# Mutating a minibinder against a helix-turn-helix regulator

The target is a helix-turn-helix transcriptional regulator from Paenibacillaceae, possibly a single domain of the full protein.

Target sequence: MLGHVLIPENIGSTGSPDALTHAEREVLQLLAKEKTNKEIALELAISQRTVEYHLASINQKLGVKTRIGAIVKGFELGLLF

Starting minibinder: SSILKALKLLLRINKKILKRVKDPENHERLKRIIDRTTAIITTATTDTTTDDDTTDDDTITDDEAEAYTNPDYIEEQERNVERLDKLIKRRLA

Here is the predicted structure of the unmutated complex.
């Protein structure tokens, strides 16, 4: 533990905001542009269920409960501007 | 601005959730969030139109909307409004 990195990449809960995958970062940016799940799915060429999975993962990684919370955290952490 | 867009999204979502909330205390909390968000947007722009948009809004799913009626989510939304106010005021200062 003390000899390990402070923020292990492999924590599945309240990990570092830098733990967002490329797909999760793309979803987050589209959320901030007021895109619906349907629009996000179309833009990324993925299913709406996959969008929902990414949203849940973003929320978990950022420690928020709502899509607005994810957007707010994104601005605070410098992931959105 | 992107922060202004987030405020407008928060407003639309909370108006959708307000229709689902049956508990009077939580209904009043959501009304306060909506009023506060509207005031922040009005202060941050020269646009004074607050059109009553009754267009179907599918930005969130029905499952999300139902979950957002929970007091824990309403509390997060209260904090989110104030965080966005802080962010937009810093950008405009």
């Amino acid at each position: 533990m003390l000899g390990h990195v402070l923020i292990p990449e492999n924590i599945g809960s309240t990990g570092s905001p830098d733990a967002l995958t490329h797909a999760e970062r793309e979803v987050l940016q589209l959320l901030a542009k007021e895109k619906t799940n349907k629009e996000i799915a179309l833009e990324l060429a993925i299913s709406q269920r996959t969008v929902e999975y990414h949203l849940a993962s973003i929320n978990q990684k950022l420690g928020v409960k709502t899509r607005i919370g994810a957007i707010v955290k994104g601005f605070e952490l410098g992931l959105l501007f | 601005s992107s922060i202004l867009k987030a405020l407008k999204l928060l407003l639309r979502i909370n108006k959708k959730i307000l229709k689902r909330v049956k508990d009077p205390e939580n209904h009043e909390r959501l009304k306060r969030i909506i009023d506060r968000t509207t005031a922040i947007i009005t202060t941050a722009t020269t646009d004074t139109t607050t059109d009553d948009d009754t267009t179907d809004d599918d930005t969130i799913t029905d499952d999300e909307a139902e979950a957002y009626t929970n007091p824990d989510y309403i509390e997060e939304q209260e904090r989110n409004v104030e965080r966005l106010d802080k962010l937009i005021k810093r950008r405009l200062a």

All structures and binding changes described here are computed predictions, not laboratory measurements.

## Step 1: N70Q

The interaction between the target and the N70Q variant is predicted to benefit. Binder position 70 lies in a loop, and neither asparagine nor the slightly longer glutamine makes lasting contact with the target. Nearby, binder D72 now rests against target K65, already its salt-bridge partner. The mutation may act indirectly by adjusting the loop, although the contacts offer no firm explanation. N70Q is carried forward as the running best.

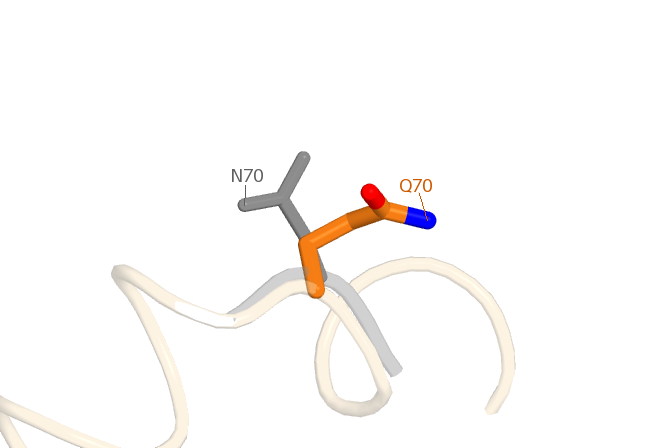
N70Q is shown with the old side chain in gray and the new one in orange; target residues, blue in these close-ups, are too distant to appear here. The close-ups each come from a single predicted structure, whose polar contacts are dashed; the text counts only contacts that most of the models share.

## Step 2: I3V

In the I3V variant, predicted recognition of the target is about equal to that of the running best. I3, in the binder's first helix, lies against the ring of target F75. Valine is one carbon smaller but is also branched and nonpolar, and it keeps this contact. The extra carbon appears to add little, and the running best retains I3.

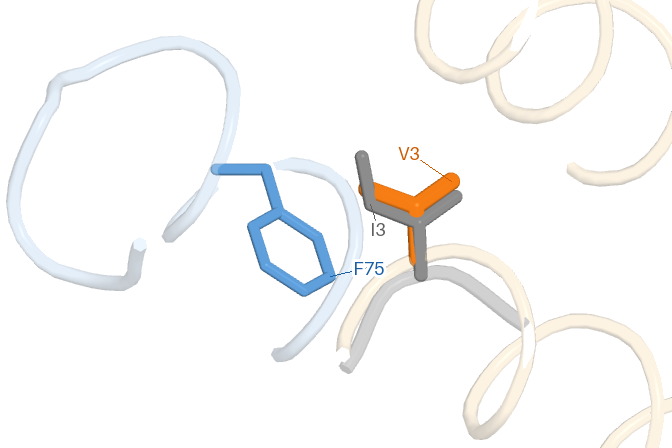
I3V is shown with target F75.

## Step 3: R83M

Under R83M, the modelled interface becomes neither stronger nor weaker. R83, in the binder's fourth helix, touches target V72 and forms a salt bridge with target E76, but it also sits near the like charge of target K73. Methionine touches both V72 and E76 without carrying a charge, while binder L87 loses its contact with target E76. Giving up an attraction and a repulsion together may roughly balance out. R83 stays.

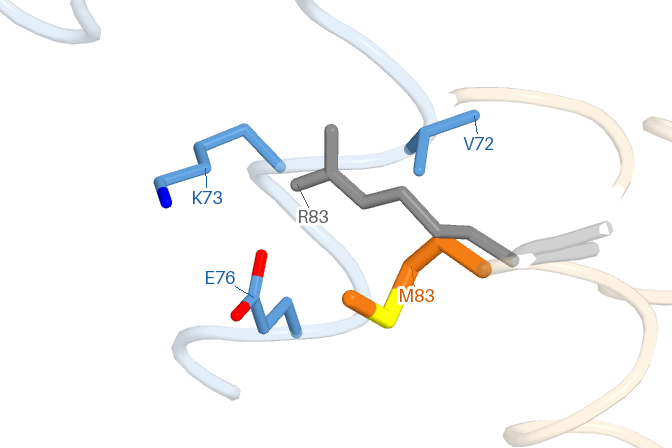
R83M is shown with target V72, K73 and E76.

## Step 4: Y68T

Due to Y68T, the predicted interaction is severely undermined. Y68, in the binder's third helix, lies against target T66 and hydrogen-bonds to the backbone of target R67. The much shorter threonine holds on to neither.

Binder E64 takes over both contacts, and binder K5 gains one with target K33. However, binder I60 parts from target R67, and binder D72 and Y73 no longer nestle against target K65. The tyrosine's bulk and reach seem to support this whole region, and Y68 is kept.

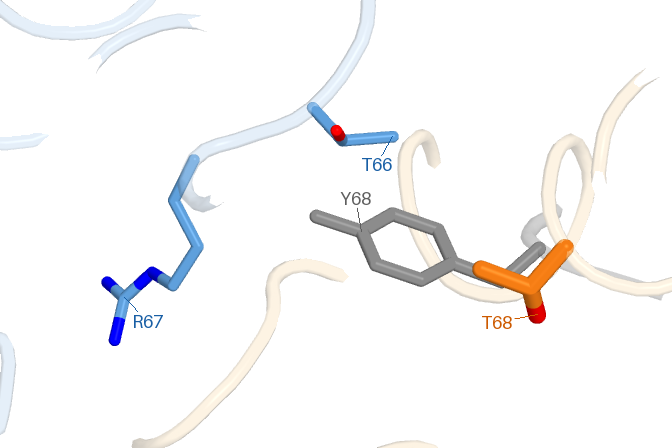
Y68T is shown with target T66 and R67.

## Step 5: L87Y

The computed binding outcome for L87Y, with the running best as the point of comparison, is a loss. L87, in the binder's fourth helix, touches target F75 and E76, and tyrosine touches the same residues. The contacts therefore do not explain the decline, though a larger, stiffer ring with a polar tip may fit less comfortably than leucine. The mutation is dropped.

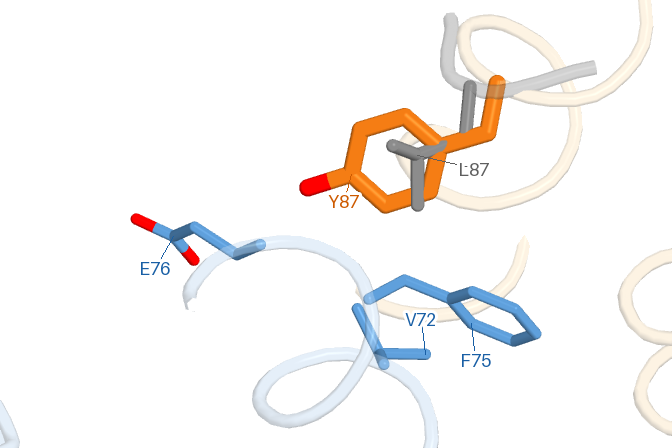
L87Y is shown with target V72, F75 and E76.

## Step 6: L84I

The interaction between the target and the L84I variant is expected to suffer. Both side chains meet target V72 from the binder's fourth helix, so the cause is not a missing contact. Isoleucine has the same volume as leucine but branches closer to the backbone, which may suit the helix or the fit against V72 less well. L84 remains.

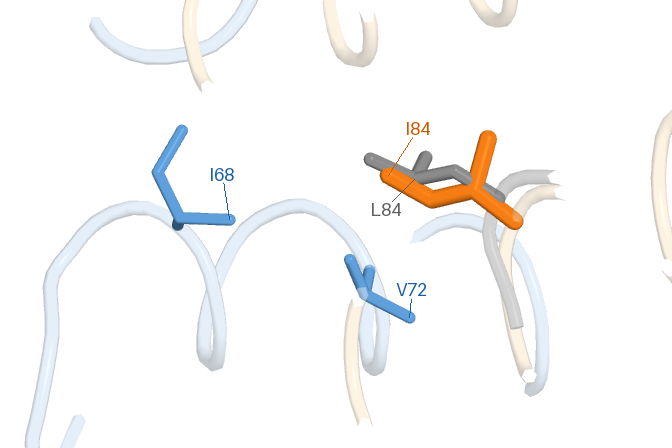
L84I is shown with target I68 and V72.

## Step 7: I60T

In the I60T variant, modelled recognition of the target roughly matches that of the running best. I60, in a binder loop, leans on target R67, whereas the smaller, polar threonine only grazes it. Binder T59 gains contact with target E34, and binder I13 and N80 lose contact with target I68. These shifts have little net effect, suggesting that close nonpolar contact from position 60 is dispensable. The running best keeps I60.

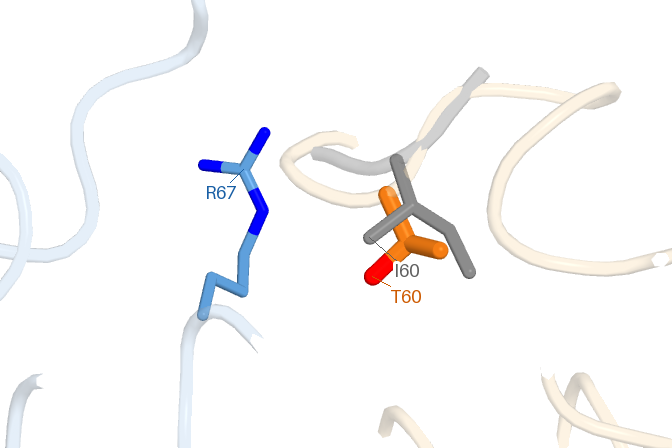
I60T is shown with target R67.

## Step 8: E64Q

Under E64Q, the interface with the target is predicted to become weaker. E64, in the binder's third helix, forms a salt bridge with target R67. Glutamine has nearly the same shape but no charge, and it makes no persistent target contact. Binder I60 also loses touch with R67, binder Y68 loses its hydrogen bond to the R67 backbone, and binder D72 sits less closely against target K65. A negative charge may help hold this region together. E64 stays.

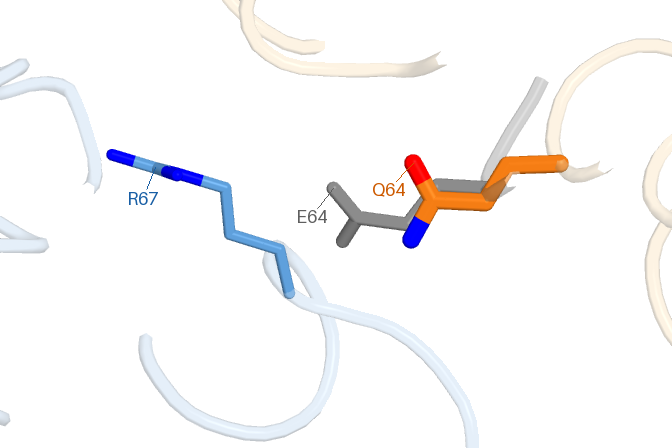
E64Q is shown with target R67.

## Step 9: K5R

Due to K5R, the modelled interaction is reinforced. K5, in the binder's first helix, touches target E34 without forming a salt bridge. Arginine keeps that contact, adds the salt bridge and also lies against target K33. Its longer reach and broad guanidinium group probably engage the carboxylate more readily than lysine's amine does. K5R joins N70Q in the running best.

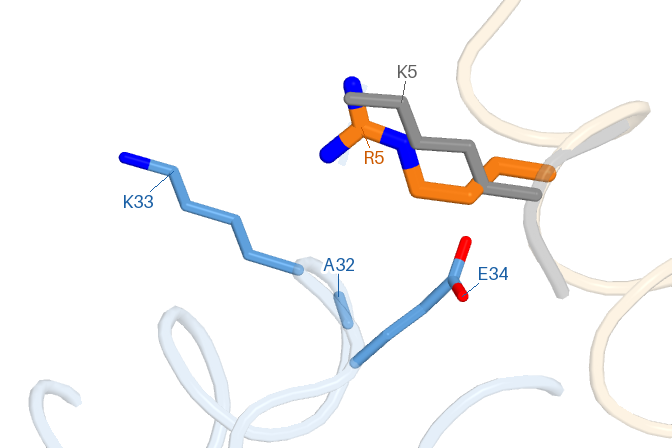
K5R is shown with target A32, K33 and E34.

## Step 10: E64Q with R5 in place

Against the updated running best, the predicted binding outcome for E64Q is a loss. The binder's salt bridge to target R67 disappears again, as does the contact between binder I60 and R67. The new charge pair at binder position 5 does not appear to make the charge at position 64 redundant, and E64 is retained.

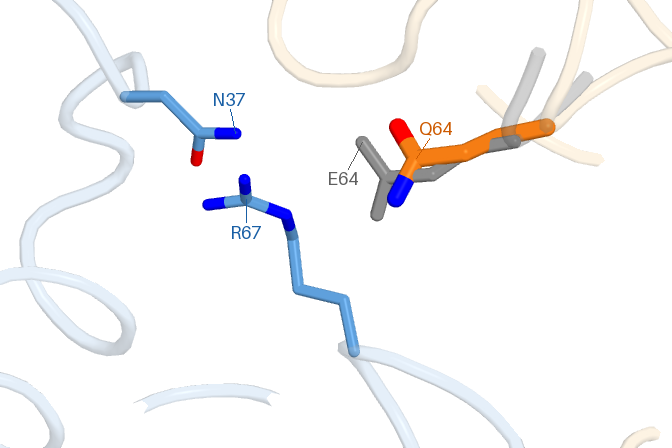
E64Q is shown with target N37 and R67.

## Step 11: R5A

The computed interaction between the target and the R5A variant suffers. Alanine still touches target E34, but it gives up the salt bridge and the contact with target K33. Binder L9 also loses E34, and a new contact between binder D58 and target T36 does not compensate. Taken with step 9, this suggests that the value of position 5 lies in pairing charges with E34, since lysine and alanine both merely touch it. R5 stays.

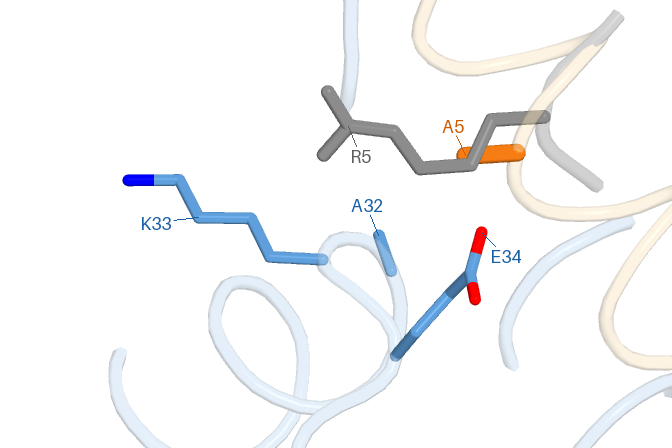
R5A is shown with target A32, K33 and E34.

## Step 12: L10A

In the L10A variant, predicted recognition of the target is improved over the running best. L10, in the binder's first helix, contacts target I68, and alanine maintains that contact with only a methyl group. In the fourth helix, binder Q77 now lies against target T66 and hydrogen-bonds to it. Removing bulk may let the binder's helices settle more favorably against the target, bringing Q77 within reach. L10A is carried forward with N70Q and K5R.

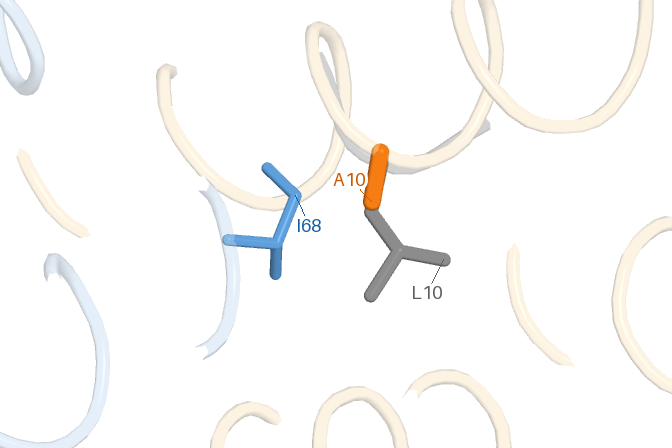
L10A is shown with target I68.

## Step 13: E64Q with R5 and A10 in place

Under E64Q, the modelled interface becomes weaker than that of the new running best. Binder Q64 has no stable target partner, and this time the salt bridge to target R67 is the only contact lost. Because the surrounding contacts survive, this comparison points more directly to the missing charge as the cause. E64 is kept.

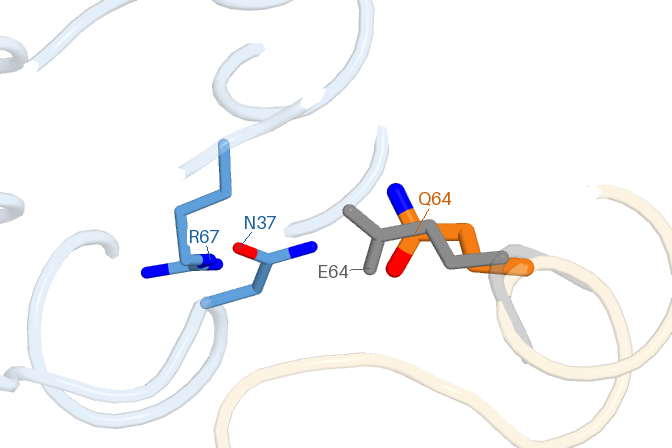
E64Q is shown with target N37 and R67.

## Step 14: L87I

With L87I, the predicted interaction is essentially undisturbed. Isoleucine at binder position 87 only brushes target F75 and E76, which leucine contacts more fully. A looser fit thus seems acceptable, and the loss with tyrosine in step 5 may reflect excess bulk or polarity more than a need for leucine itself. The running best keeps L87.

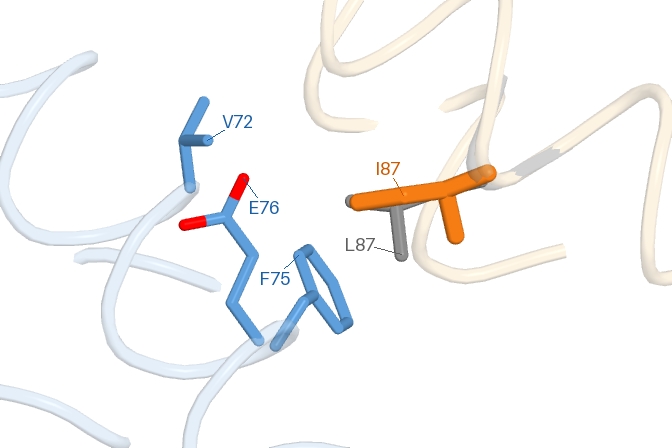
L87I is shown with target V72, F75 and E76.

## Step 15: E64D

The expected binding outcome for E64D, relative to the running best, is a wash. Aspartate is one carbon shorter than glutamate and forms no lasting salt bridge with target R67, nor any other regular target contact. Glutamine also lacks the bridge, yet is predicted to weaken binding. The likely distinction is charge: aspartate can still attract R67 across a gap. E64 remains in place.

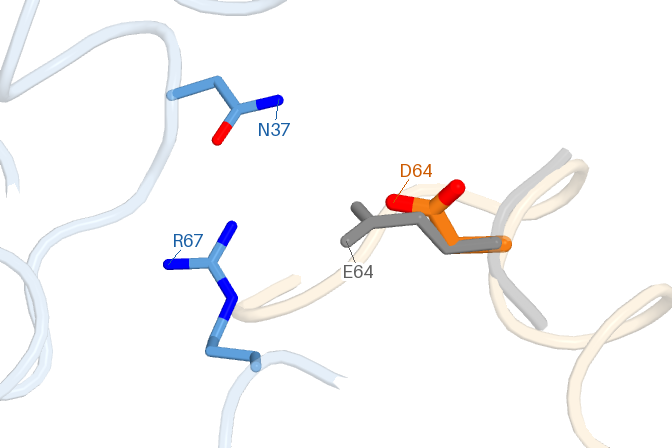
E64D is shown with target N37 and R67.

## Step 16: E64S

The interaction between the target and the E64S variant is predicted to suffer badly. Serine is both short and neutral, and it does not engage target R67. Binder I60 loses R67 too, while farther away binder R5 loses its salt bridge to target E34 and binder L9 parts from that residue. Binder Y73 gains contact with target T66. Removing both charge and length seems to unsettle the interface well beyond position 64, and the mutation is discarded.

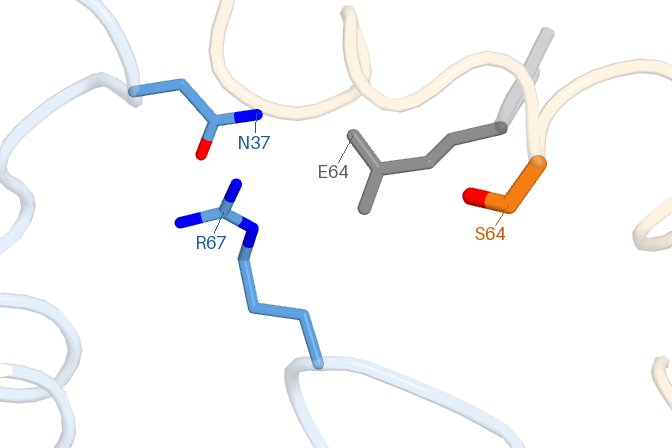
E64S is shown with target N37 and R67.

## Step 17: A6L

In the A6L variant, modelled recognition of the target is far poorer than in the running best. A6, in the binder's first helix, lightly skims target I68, I71 and F75. Leucine makes fuller contact with I71 and F75, but binder R5 loses target K33 and binder L87 loses F75. Although the chemistry suits this nonpolar patch, the space may be too shallow, so that leucine pushes its neighbors away. A6 is retained.

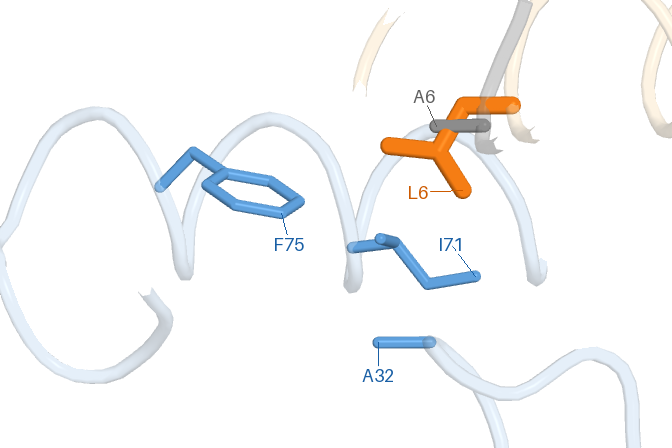
A6L is shown with target A32, I71 and F75.

## The resulting design

The overall best design carries K5R, L10A and N70Q. Its predicted binding is far better than that of the starting design, and its interface is modelled with confidence.

Final sequence: SSILRALKLALRINKKILKRVKDPENHERLKRIIDRTTAIITTATTDTTTDDDTTDDDTITDDEAEAYTQPDYIEEQERNVERLDKLIKRRLA

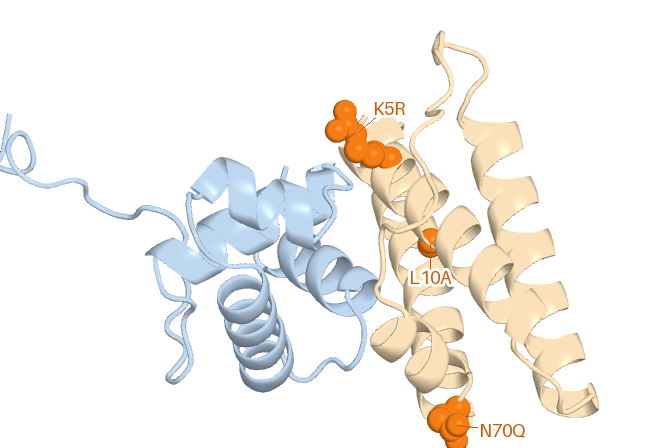
The final complex is shown with the target in pale blue, the binder in pale orange and the side chains that differ from the start as orange spheres.

## What the predictions favor

Against the nonpolar patch formed by target I68, I71, V72 and F75, the predictions favor aliphatic side chains of carefully matched size. Alanine is preferred to leucine at binder positions 6 and 10, and leucine to isoleucine at 84. Position 3 accepts isoleucine or valine, and position 87 accepts leucine or isoleucine.

Along the target's K65 to R67 stretch, they favor tyrosine at binder position 68 and an acidic residue, glutamate or aspartate, at 64. Binder D72 pairs with target K65, and binder E76, Q77 and N80 hydrogen-bond to target T66, although these binder positions are not tested by mutation. Opposite target E34, arginine is favored at binder position 5, with binder R12 supplying a further salt bridge. Glutamine is preferred at binder loop position 70 for reasons that remain unclear, while positions 60 and 83 tolerate threonine and methionine, respectively.

The changes predicted to cost most are leucine at binder position 6, threonine at 68 and serine at 64. Glutamine at 64, alanine at 5, isoleucine at 84 and tyrosine at 87 are also best avoided. Overall, the predictions favor complementary charges facing target E34 and R67, a tyrosine beside target T66, and no surplus bulk against the nonpolar patch.